# Reading a minibinder's interface with Lon protease

The starting design was a 64-residue helical minibinder directed at Lon protease from Pseudomonadota.

Target sequence: MNAERSERIEIPALPLRDVVVYPHMVIPLFVGREKSIRCLEAAMDQDKKVLMVAQKDATMDEPGVNDLFSVGTVASILQMLKLPDGTVKVLVEGIQRARITTLADNGEHFSAQAEYLASTSIDEQEQEVMIRTAVNQFDGYIKLNKKIRRKS

Starting binder: NRFYYKLLMKMLYRLLDIAKEEGDKDLENAVKKLIHEVKKSGEKGIFKHYMKFIKIINILLARQ

Here is the predicted structure of the unmutated complex.
Amino acid sequence: MNAERSERIEIPALPLRDVVVYPHMVIPLFVGREKSIRCLEAAMDQDKKVLMVAQKDATMDEPGVNDLFSVGTVASILQMLKLPDGTVKVLVEGIQRARITTLADNGEHFSAQAEYLASTSIDEQEQEVMIRTAVNQFDGYIKLNKKIRRKS
Amino acid sequence: NRFYYKLLMKMLYRLLDIAKEEGDKDLENAVKKLIHEVKKSGEKGIFKHYMKFIKIINILLARQ
Repeated sequence: MNAERSERIEIPALPLRDVVVYPHMVIPLFVGREKSIRCLEAAMDQDKKVLMVAQKDATMDEPGVNDLFSVGTVASILQMLKLPDGTVKVLVEGIQRARITTLADNGEHFSAQAEYLASTSIDEQEQEVMIRTAVNQFDGYIKLNKKIRRKS
Repeated sequence: NRFYYKLLMKMLYRLLDIAKEEGDKDLENAVKKLIHEVKKSGEKGIFKHYMKFIKIINILLARQ
């Protein structure tokens, strides 16, 4: 029996532009795309789990099934809050990496069949996405910090 | 990779300056510790230090 982390699952899939979620990371996301909001709602109606997967091209507004990387991270939704402007703030916790075997658009959101991966190591291709995540989040903090200092 | 090392160090020192300007001793100490660890290992294992950096930033963003 070689079933170690070969367990297959079906799960809503959420494309991310410029961020990678890894196991044990807790990260806030602001989601505005309608398909992405429906994905999160479907996950909340089930087991509050969603497969987070980066887009190959961060500038793409409407990624198709071939525009996503083939490995992502299953995450738990810890909090979900609809904001007055229609965007959704969601707090997620990365649980485990998973390889997408089939990705489909079911008319509401992306749905993936995936296999859990035992390894949590970062391969070379994902290393560059991690660097961009660090830079983008740091820049976001710098901008927020300047706003606070201006008010004081 | 040498580029990634330099980039992380640049961001760390900028964050250290911010911590000192705001008088945030806990942040200052956390950043100093990470700078020390990065200097000790150099380019080896640099992405582990990027993960630590991201975790620090996420904590700061959550305070906002």

Binder helices 1 and 3 lay against the target's helical stretch from Q127 to R149, with nonpolar side chains gathered around target I131, A134, F138 and Y141. Helix 3 also reached target strand residues M25 and V26, while binder E21 formed a salt bridge with target R149.

All structures here were computed, so every effect on binding is a prediction rather than a measurement. Each mutant was compared with the parent sequence, the best design up to that point.

## The contact face of helix 3

The first mutant was E22D/I54N/N58D. Binder E22 had hydrogen-bonded to target N145, I54 had packed against target M25, T133 and A134, and N58 had bonded to the target's V26 backbone. The modelled interface deteriorated, and no reliable pose emerged. A polar group in a nonpolar contact may have been costly, as may the loss of N58's hydrogen-bond donor, but the replacements were not tested separately.

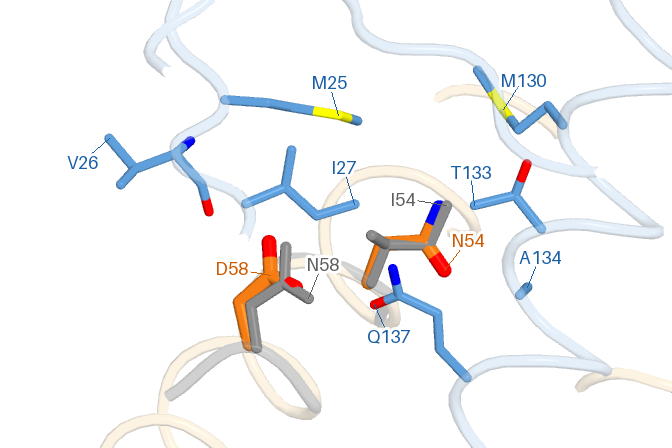
I54N and N58D laid onto the parent's pose near target M25, V26 and A134, with old side chains gray, new ones orange and target residues blue. In every panel, a dashed line is a polar contact in that particular model; only those that persist from model to model count as bonds in the text.

F47V/Y50F/L60I changed two binder rings lying on target M130 and I131, and a leucine touching target Y141. The modelled interface deteriorated sharply. The binder could not be placed with confidence, so it remained unclear whether lost bulk, the missing hydroxyl or β-branching within a helix mattered most.

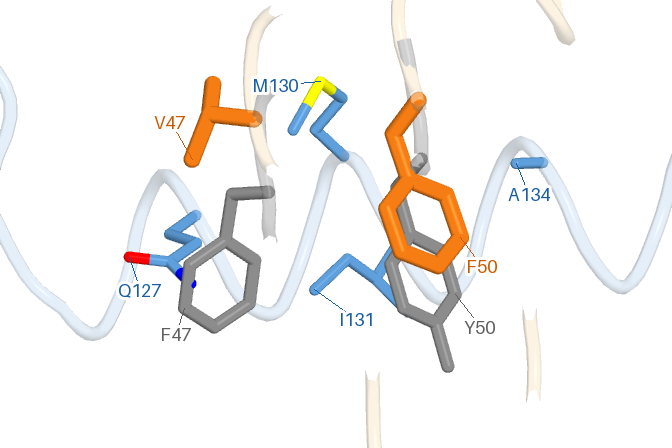
Y50F and F47V beside target Q127, M130, I131 and A134.

In M11V/I57T/Q64W, the original residues had touched target V135 and F138, Q137 and F138, and L144, respectively. The modelled interface deteriorated. The binder adopted a different pose, with V11 on target M130, and both T57 and W64 on target Y22 and I131. Shrinking two side chains that had covered target F138 may have destabilized the original arrangement.

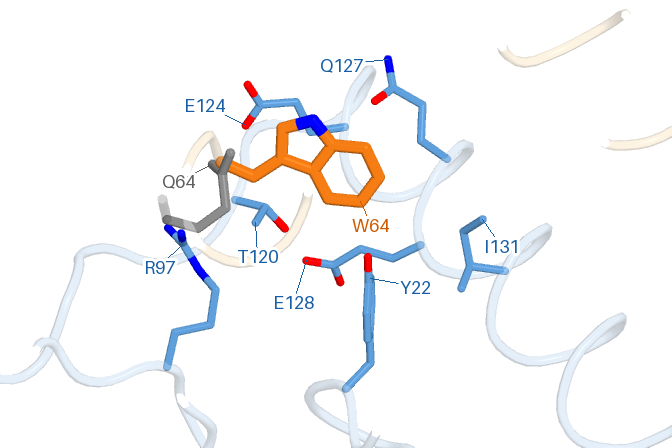
Q64W near target Y22, R97, Q127 and I131, with the parent binder laid onto the mutant's pose.

M51P/Q64Y replaced a methionine contacting target M25, I122 and M130, and the terminal glutamine beside target L144. The modelled interface was essentially unchanged, and the parent sequence was retained. P51 still touched target M25 and M130, while Y64 spread over target Y141, L144 and I148. That extra packing might have offset proline's usual cost in a helix.

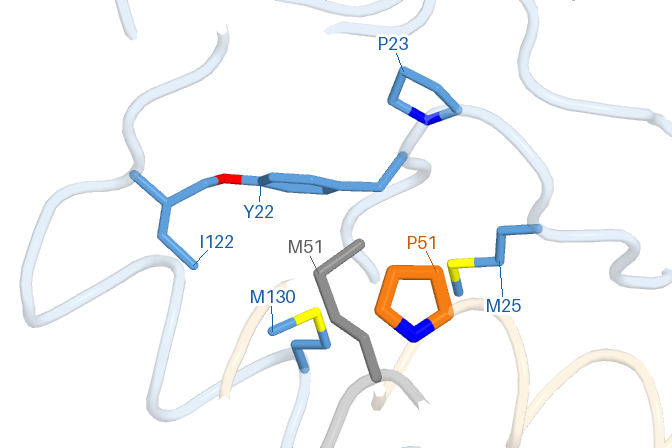
M51P among target M25, I122 and M130.

## The binder's C-terminal turns and helix 1

S41D/K55S/A62F altered binder positions that had made no consistent contact with the target. The modelled interface improved, and this mutant became the parent sequence. F62 settled against target P28, Q79, L81, K89, V90 and L91, and formed a backbone hydrogen bond with K89. S55 bonded to the target's V26 backbone, whereas D41 stayed out of contact. A broader hold on the target's strands probably explained the gain, though no single replacement could be credited.

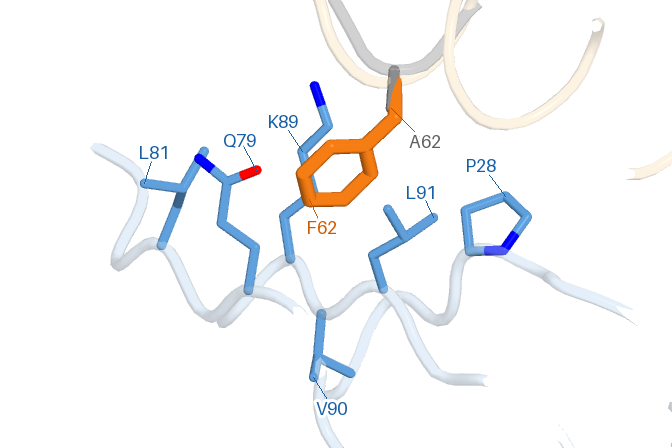
A62F near target P28, L81, K89 and L91, with the parent binder laid onto the mutant's pose.

I18Y enlarged a helix 1 residue that had only grazed target Y141, I142 and N145. A large deterioration of the modelled interface followed. Y18 hydrogen-bonded to target Y141 and N145, but binder L15 lost its packing on Y141 and binder E22 lost its bond to N145. The ring apparently made its contacts at its neighbours' expense.

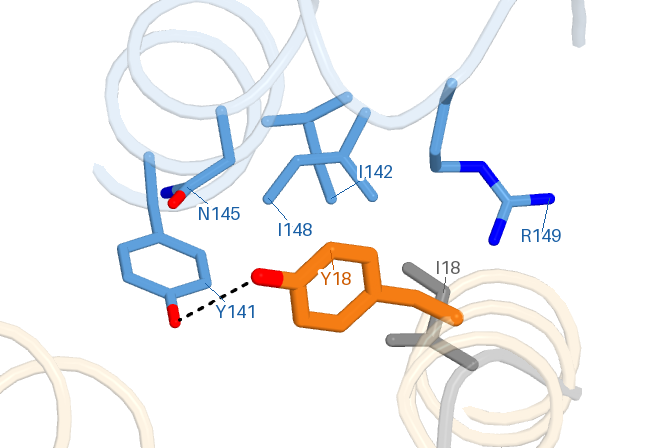
I18Y beside target Y141, N145 and R149.

L61M exchanged a leucine resting on target Y141 for methionine. The modelled interface improved, and M61 was carried forward. It still packed against Y141, and binder R63 gained a hydrogen bond to target Q79. The flexible, unbranched side chain may have let the end of the helix seat more comfortably.

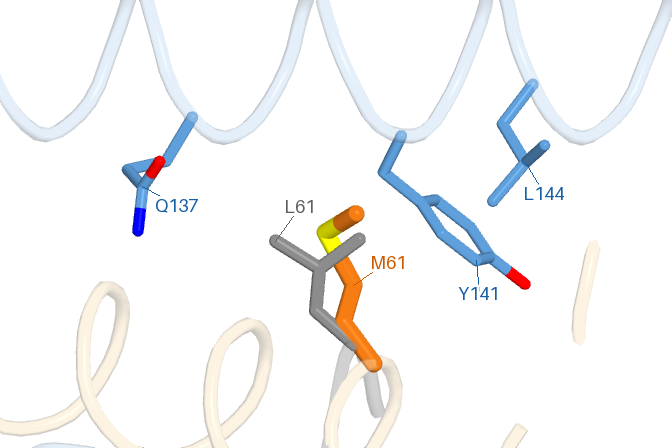
L61M near target Q137, Y141 and L144.

## Between the target's strands and helices

In the parent sequence, M51 now lay against target Y22, M25 and M130. With M51W, the modelled interface deteriorated greatly. Tryptophan kept those partners and added target H24, but binder F47 lost target I122 and the R63 bond disappeared. The rigid indole was probably too bulky for this junction.

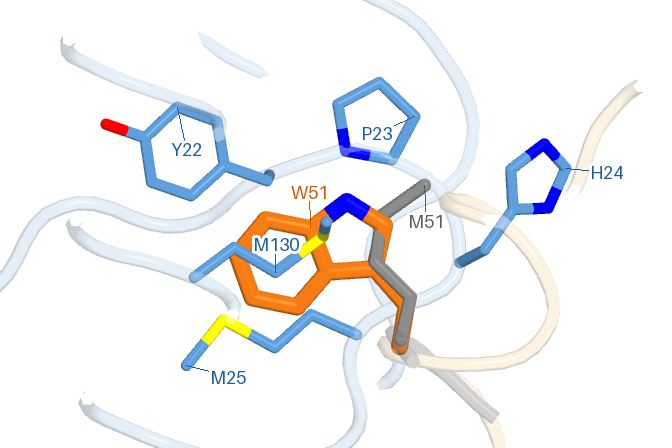
M51W among target Y22, H24, M25 and M130.

R14A/I59K replaced an arginine packed against target F138 and an isoleucine on target V26. Here the modelled interface deteriorated markedly. Both new residues kept those partners, but binder L15 lost F138 and R63 lost its bond. Alanine may have covered the aromatic ring too thinly, or lysine's charge may have suited valine poorly.

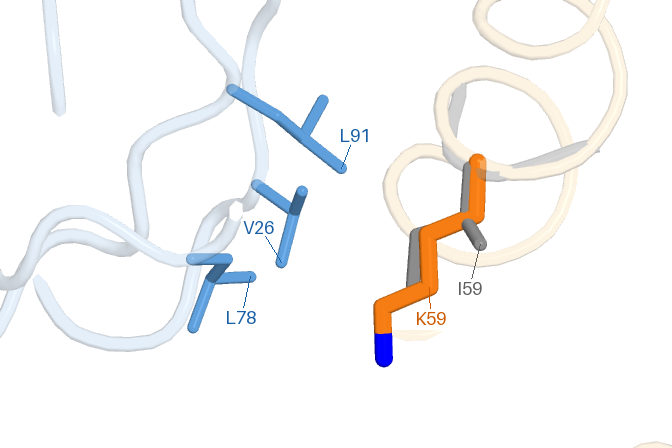
I59K near target V26, L78 and L91.

Next came E22N/H36R/N58A. Binder E22 had paired with target N145 and R149, H36 had no stable partner, and N58 had hydrogen-bonded to target Q137 and the V26 backbone. The modelled interface deteriorated. N22 kept the N145 bond without the salt bridge, R36 stayed off the target, and A58 merely packed against target V26, I27 and P28. The forfeited polar interactions were a plausible cause.

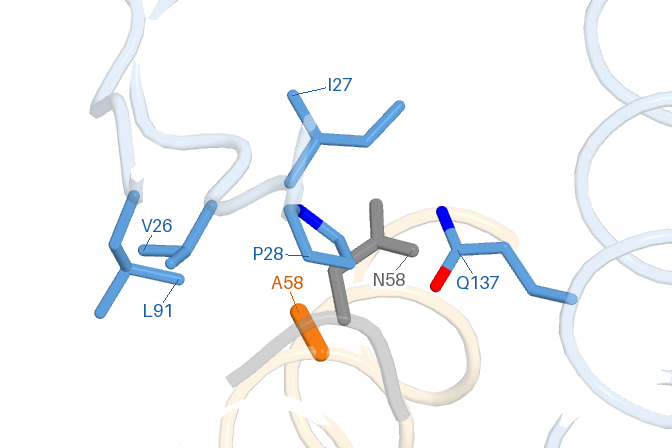
N58A beside target V26, I27, P28 and Q137.

I59V trimmed one carbon from the binder side chain on target V26. This left the modelled interface worse than the parent's. V59 only brushed target V26 and L91, and the R63 bond was lost, suggesting that isoleucine's extra reach helped hold this edge.

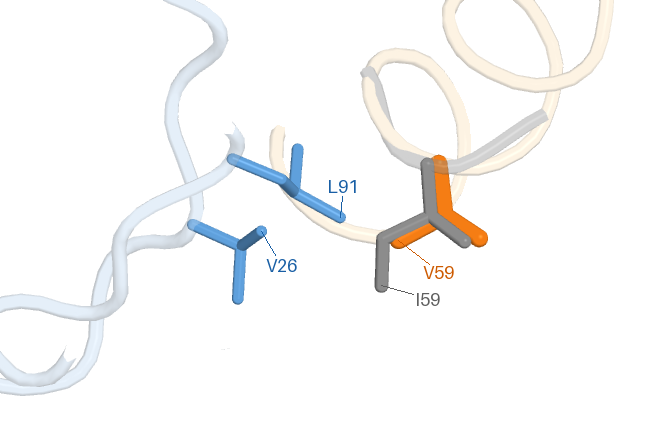
I59V near target V26 and L91.

## The surfaces around target M130, F138 and Y141

M11Q put an amide in place of the methionine lying across target V135 and F138. The modelled interface deteriorated severely. Q11 retained only F138, while binder F47 lost target I131 and Y50 lost target M130. Together with the earlier valine mutant, this suggested that position 11 needed both length and nonpolar character.

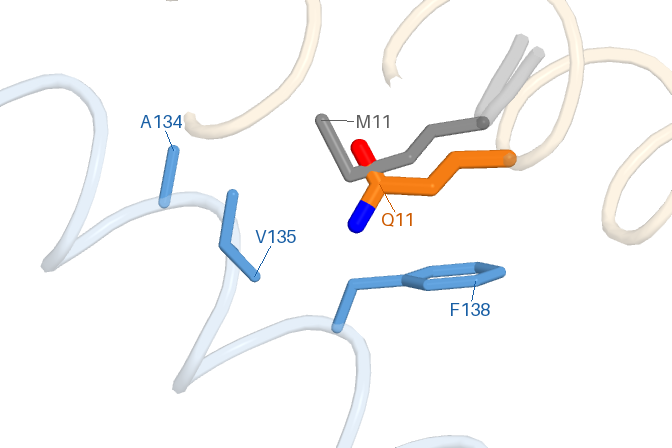
M11Q beside target A134, V135 and F138.

I18F/F47Y changed the binder residue on target Y141 and the ring on target I122, Q127 and I131. The result was a steep deterioration of the modelled interface. F18 reached target N145, and Y47 traded target I131 for M130. As with I18Y, binder L15 lost target Y141 and E22 lost its N145 bond, which pointed to crowding by a ring at position 18, although Y47 may have contributed.

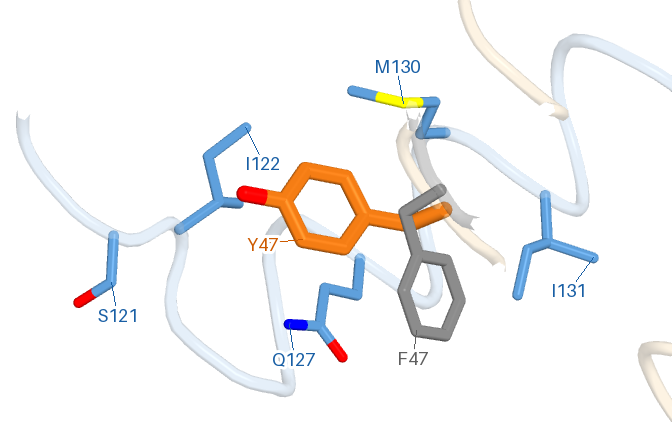
F47Y near target I122, Q127, M130 and I131.

M51I/F53Y/N58L altered the methionine on target Y22, M25 and M130, the phenylalanine on target A134 and F138, and the asparagine bonded to target V26 and Q137. The modelled interface deteriorated drastically, yielding no trustworthy pose. Leucine could not supply asparagine's hydrogen bonds, and tyrosine brought a hydroxyl toward a nonpolar surface, but the blame could not be apportioned.

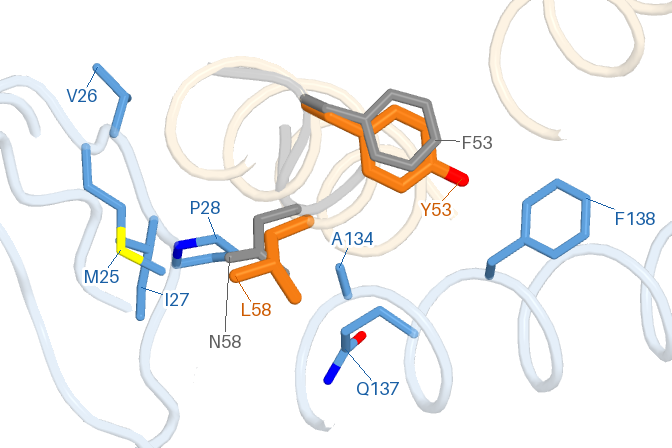
N58L and F53Y near target V26, P28, A134, Q137 and F138.

M51E/F53L revisited the binder residues covering target Y22, M25 and M130, and target A134 and F138. The modelled interface deteriorated substantially. E51 touched only M130, and L53 lost F138 and scarcely reached A134. A charge at a largely nonpolar junction and the removal of an aromatic partner for F138 could each have been responsible.

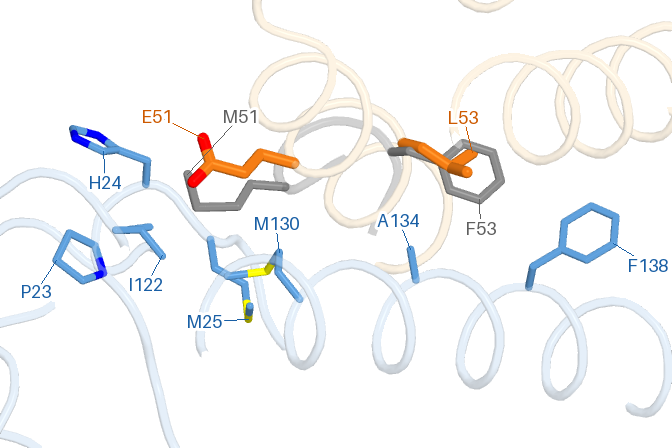
M51E and F53L near target M25, M130, A134 and F138.

I57V/L60V shortened the binder residues on target Q137 and Y141, respectively. The modelled interface deteriorated. V57 touched target Q137, F138 and Y141, and V60 kept Y141, so their contacts did not explain the result. Elsewhere, binder Y50 lost target M130 and R14 approached the like-charged target K146. Valine's weak preference for helices may also have counted.

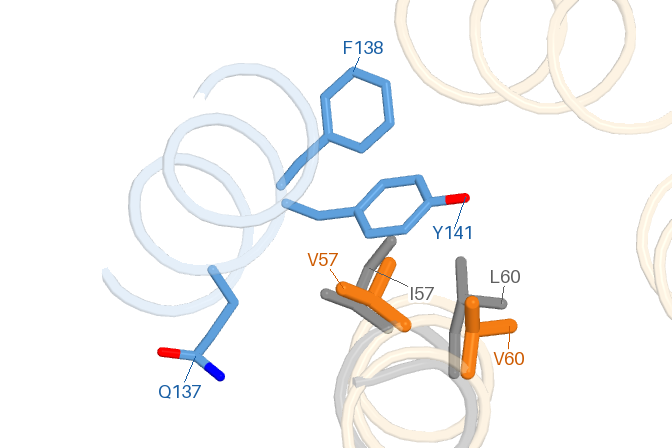
I57V and L60V beside target Q137, F138 and Y141.

F47M/M51I replaced the ring on target I122, Q127 and I131, and the methionine on target Y22, M25 and M130. The modelled interface improved, and both replacements were kept. M47 packed against target Q127, M130 and I131, I51 met target H24, M25 and M130, and binder I57 regained target F138. A flexible side chain beside a compact one may have fitted better around M130. The R63 bond vanished here too, so it was evidently dispensable, and I51 alone had probably not caused the earlier deterioration of M51I/F53Y/N58L.

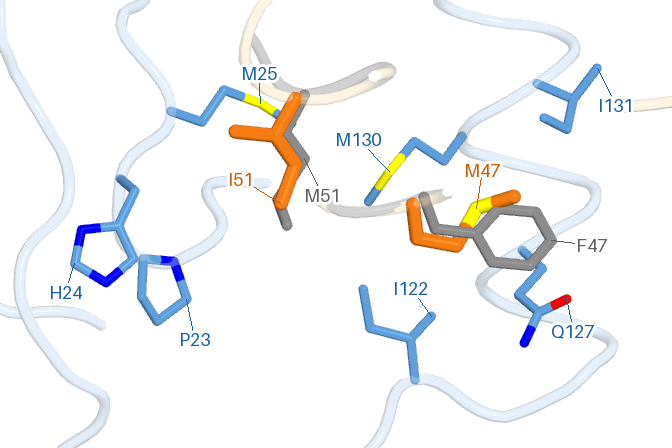
M51I and F47M among target H24, M25, Q127, M130 and I131.

## What the target asked of a binder

The best design carried S41D/F47M/M51I/K55S/L61M/A62F. Its interface was confidently predicted and, in the models, far better than the starting one.

Final binder: NRFYYKLLMKMLYRLLDIAKEEGDKDLENAVKKLIHEVKKDGEKGIMKHYIKFISIINILMFRQ

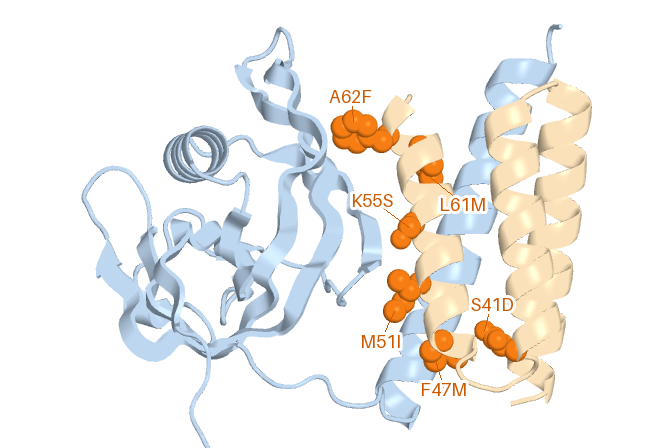
The whole final complex, with the target pale blue, the binder pale orange and side chains that differ from the start as orange spheres.

The predictions favored broad nonpolar coverage of the target's helical face. Binder M11, L15, F53 and I57 surrounded target F138, while I18, L60 and M61 met target Y141. Binder M47, Y50, I51 and I54 covered the surface around target M25, M130 and A134.

On the target's strands, the models favored a phenylalanine at binder position 62, isoleucine at 59, and small polar residues, S55 and N58, bonding to the target's V26 backbone. Acidic binder residues at 21 and 22 suited target R149 and N145. Several of these preferences rested on combined replacements and remained tentative.

The predictions argued against rings at binder position 18, tryptophan or charge at 51, a polar residue at 11, and shortening the side chains that covered target V26 and F138. Additional contacts were no guarantee of improvement when they displaced those of neighbouring residues.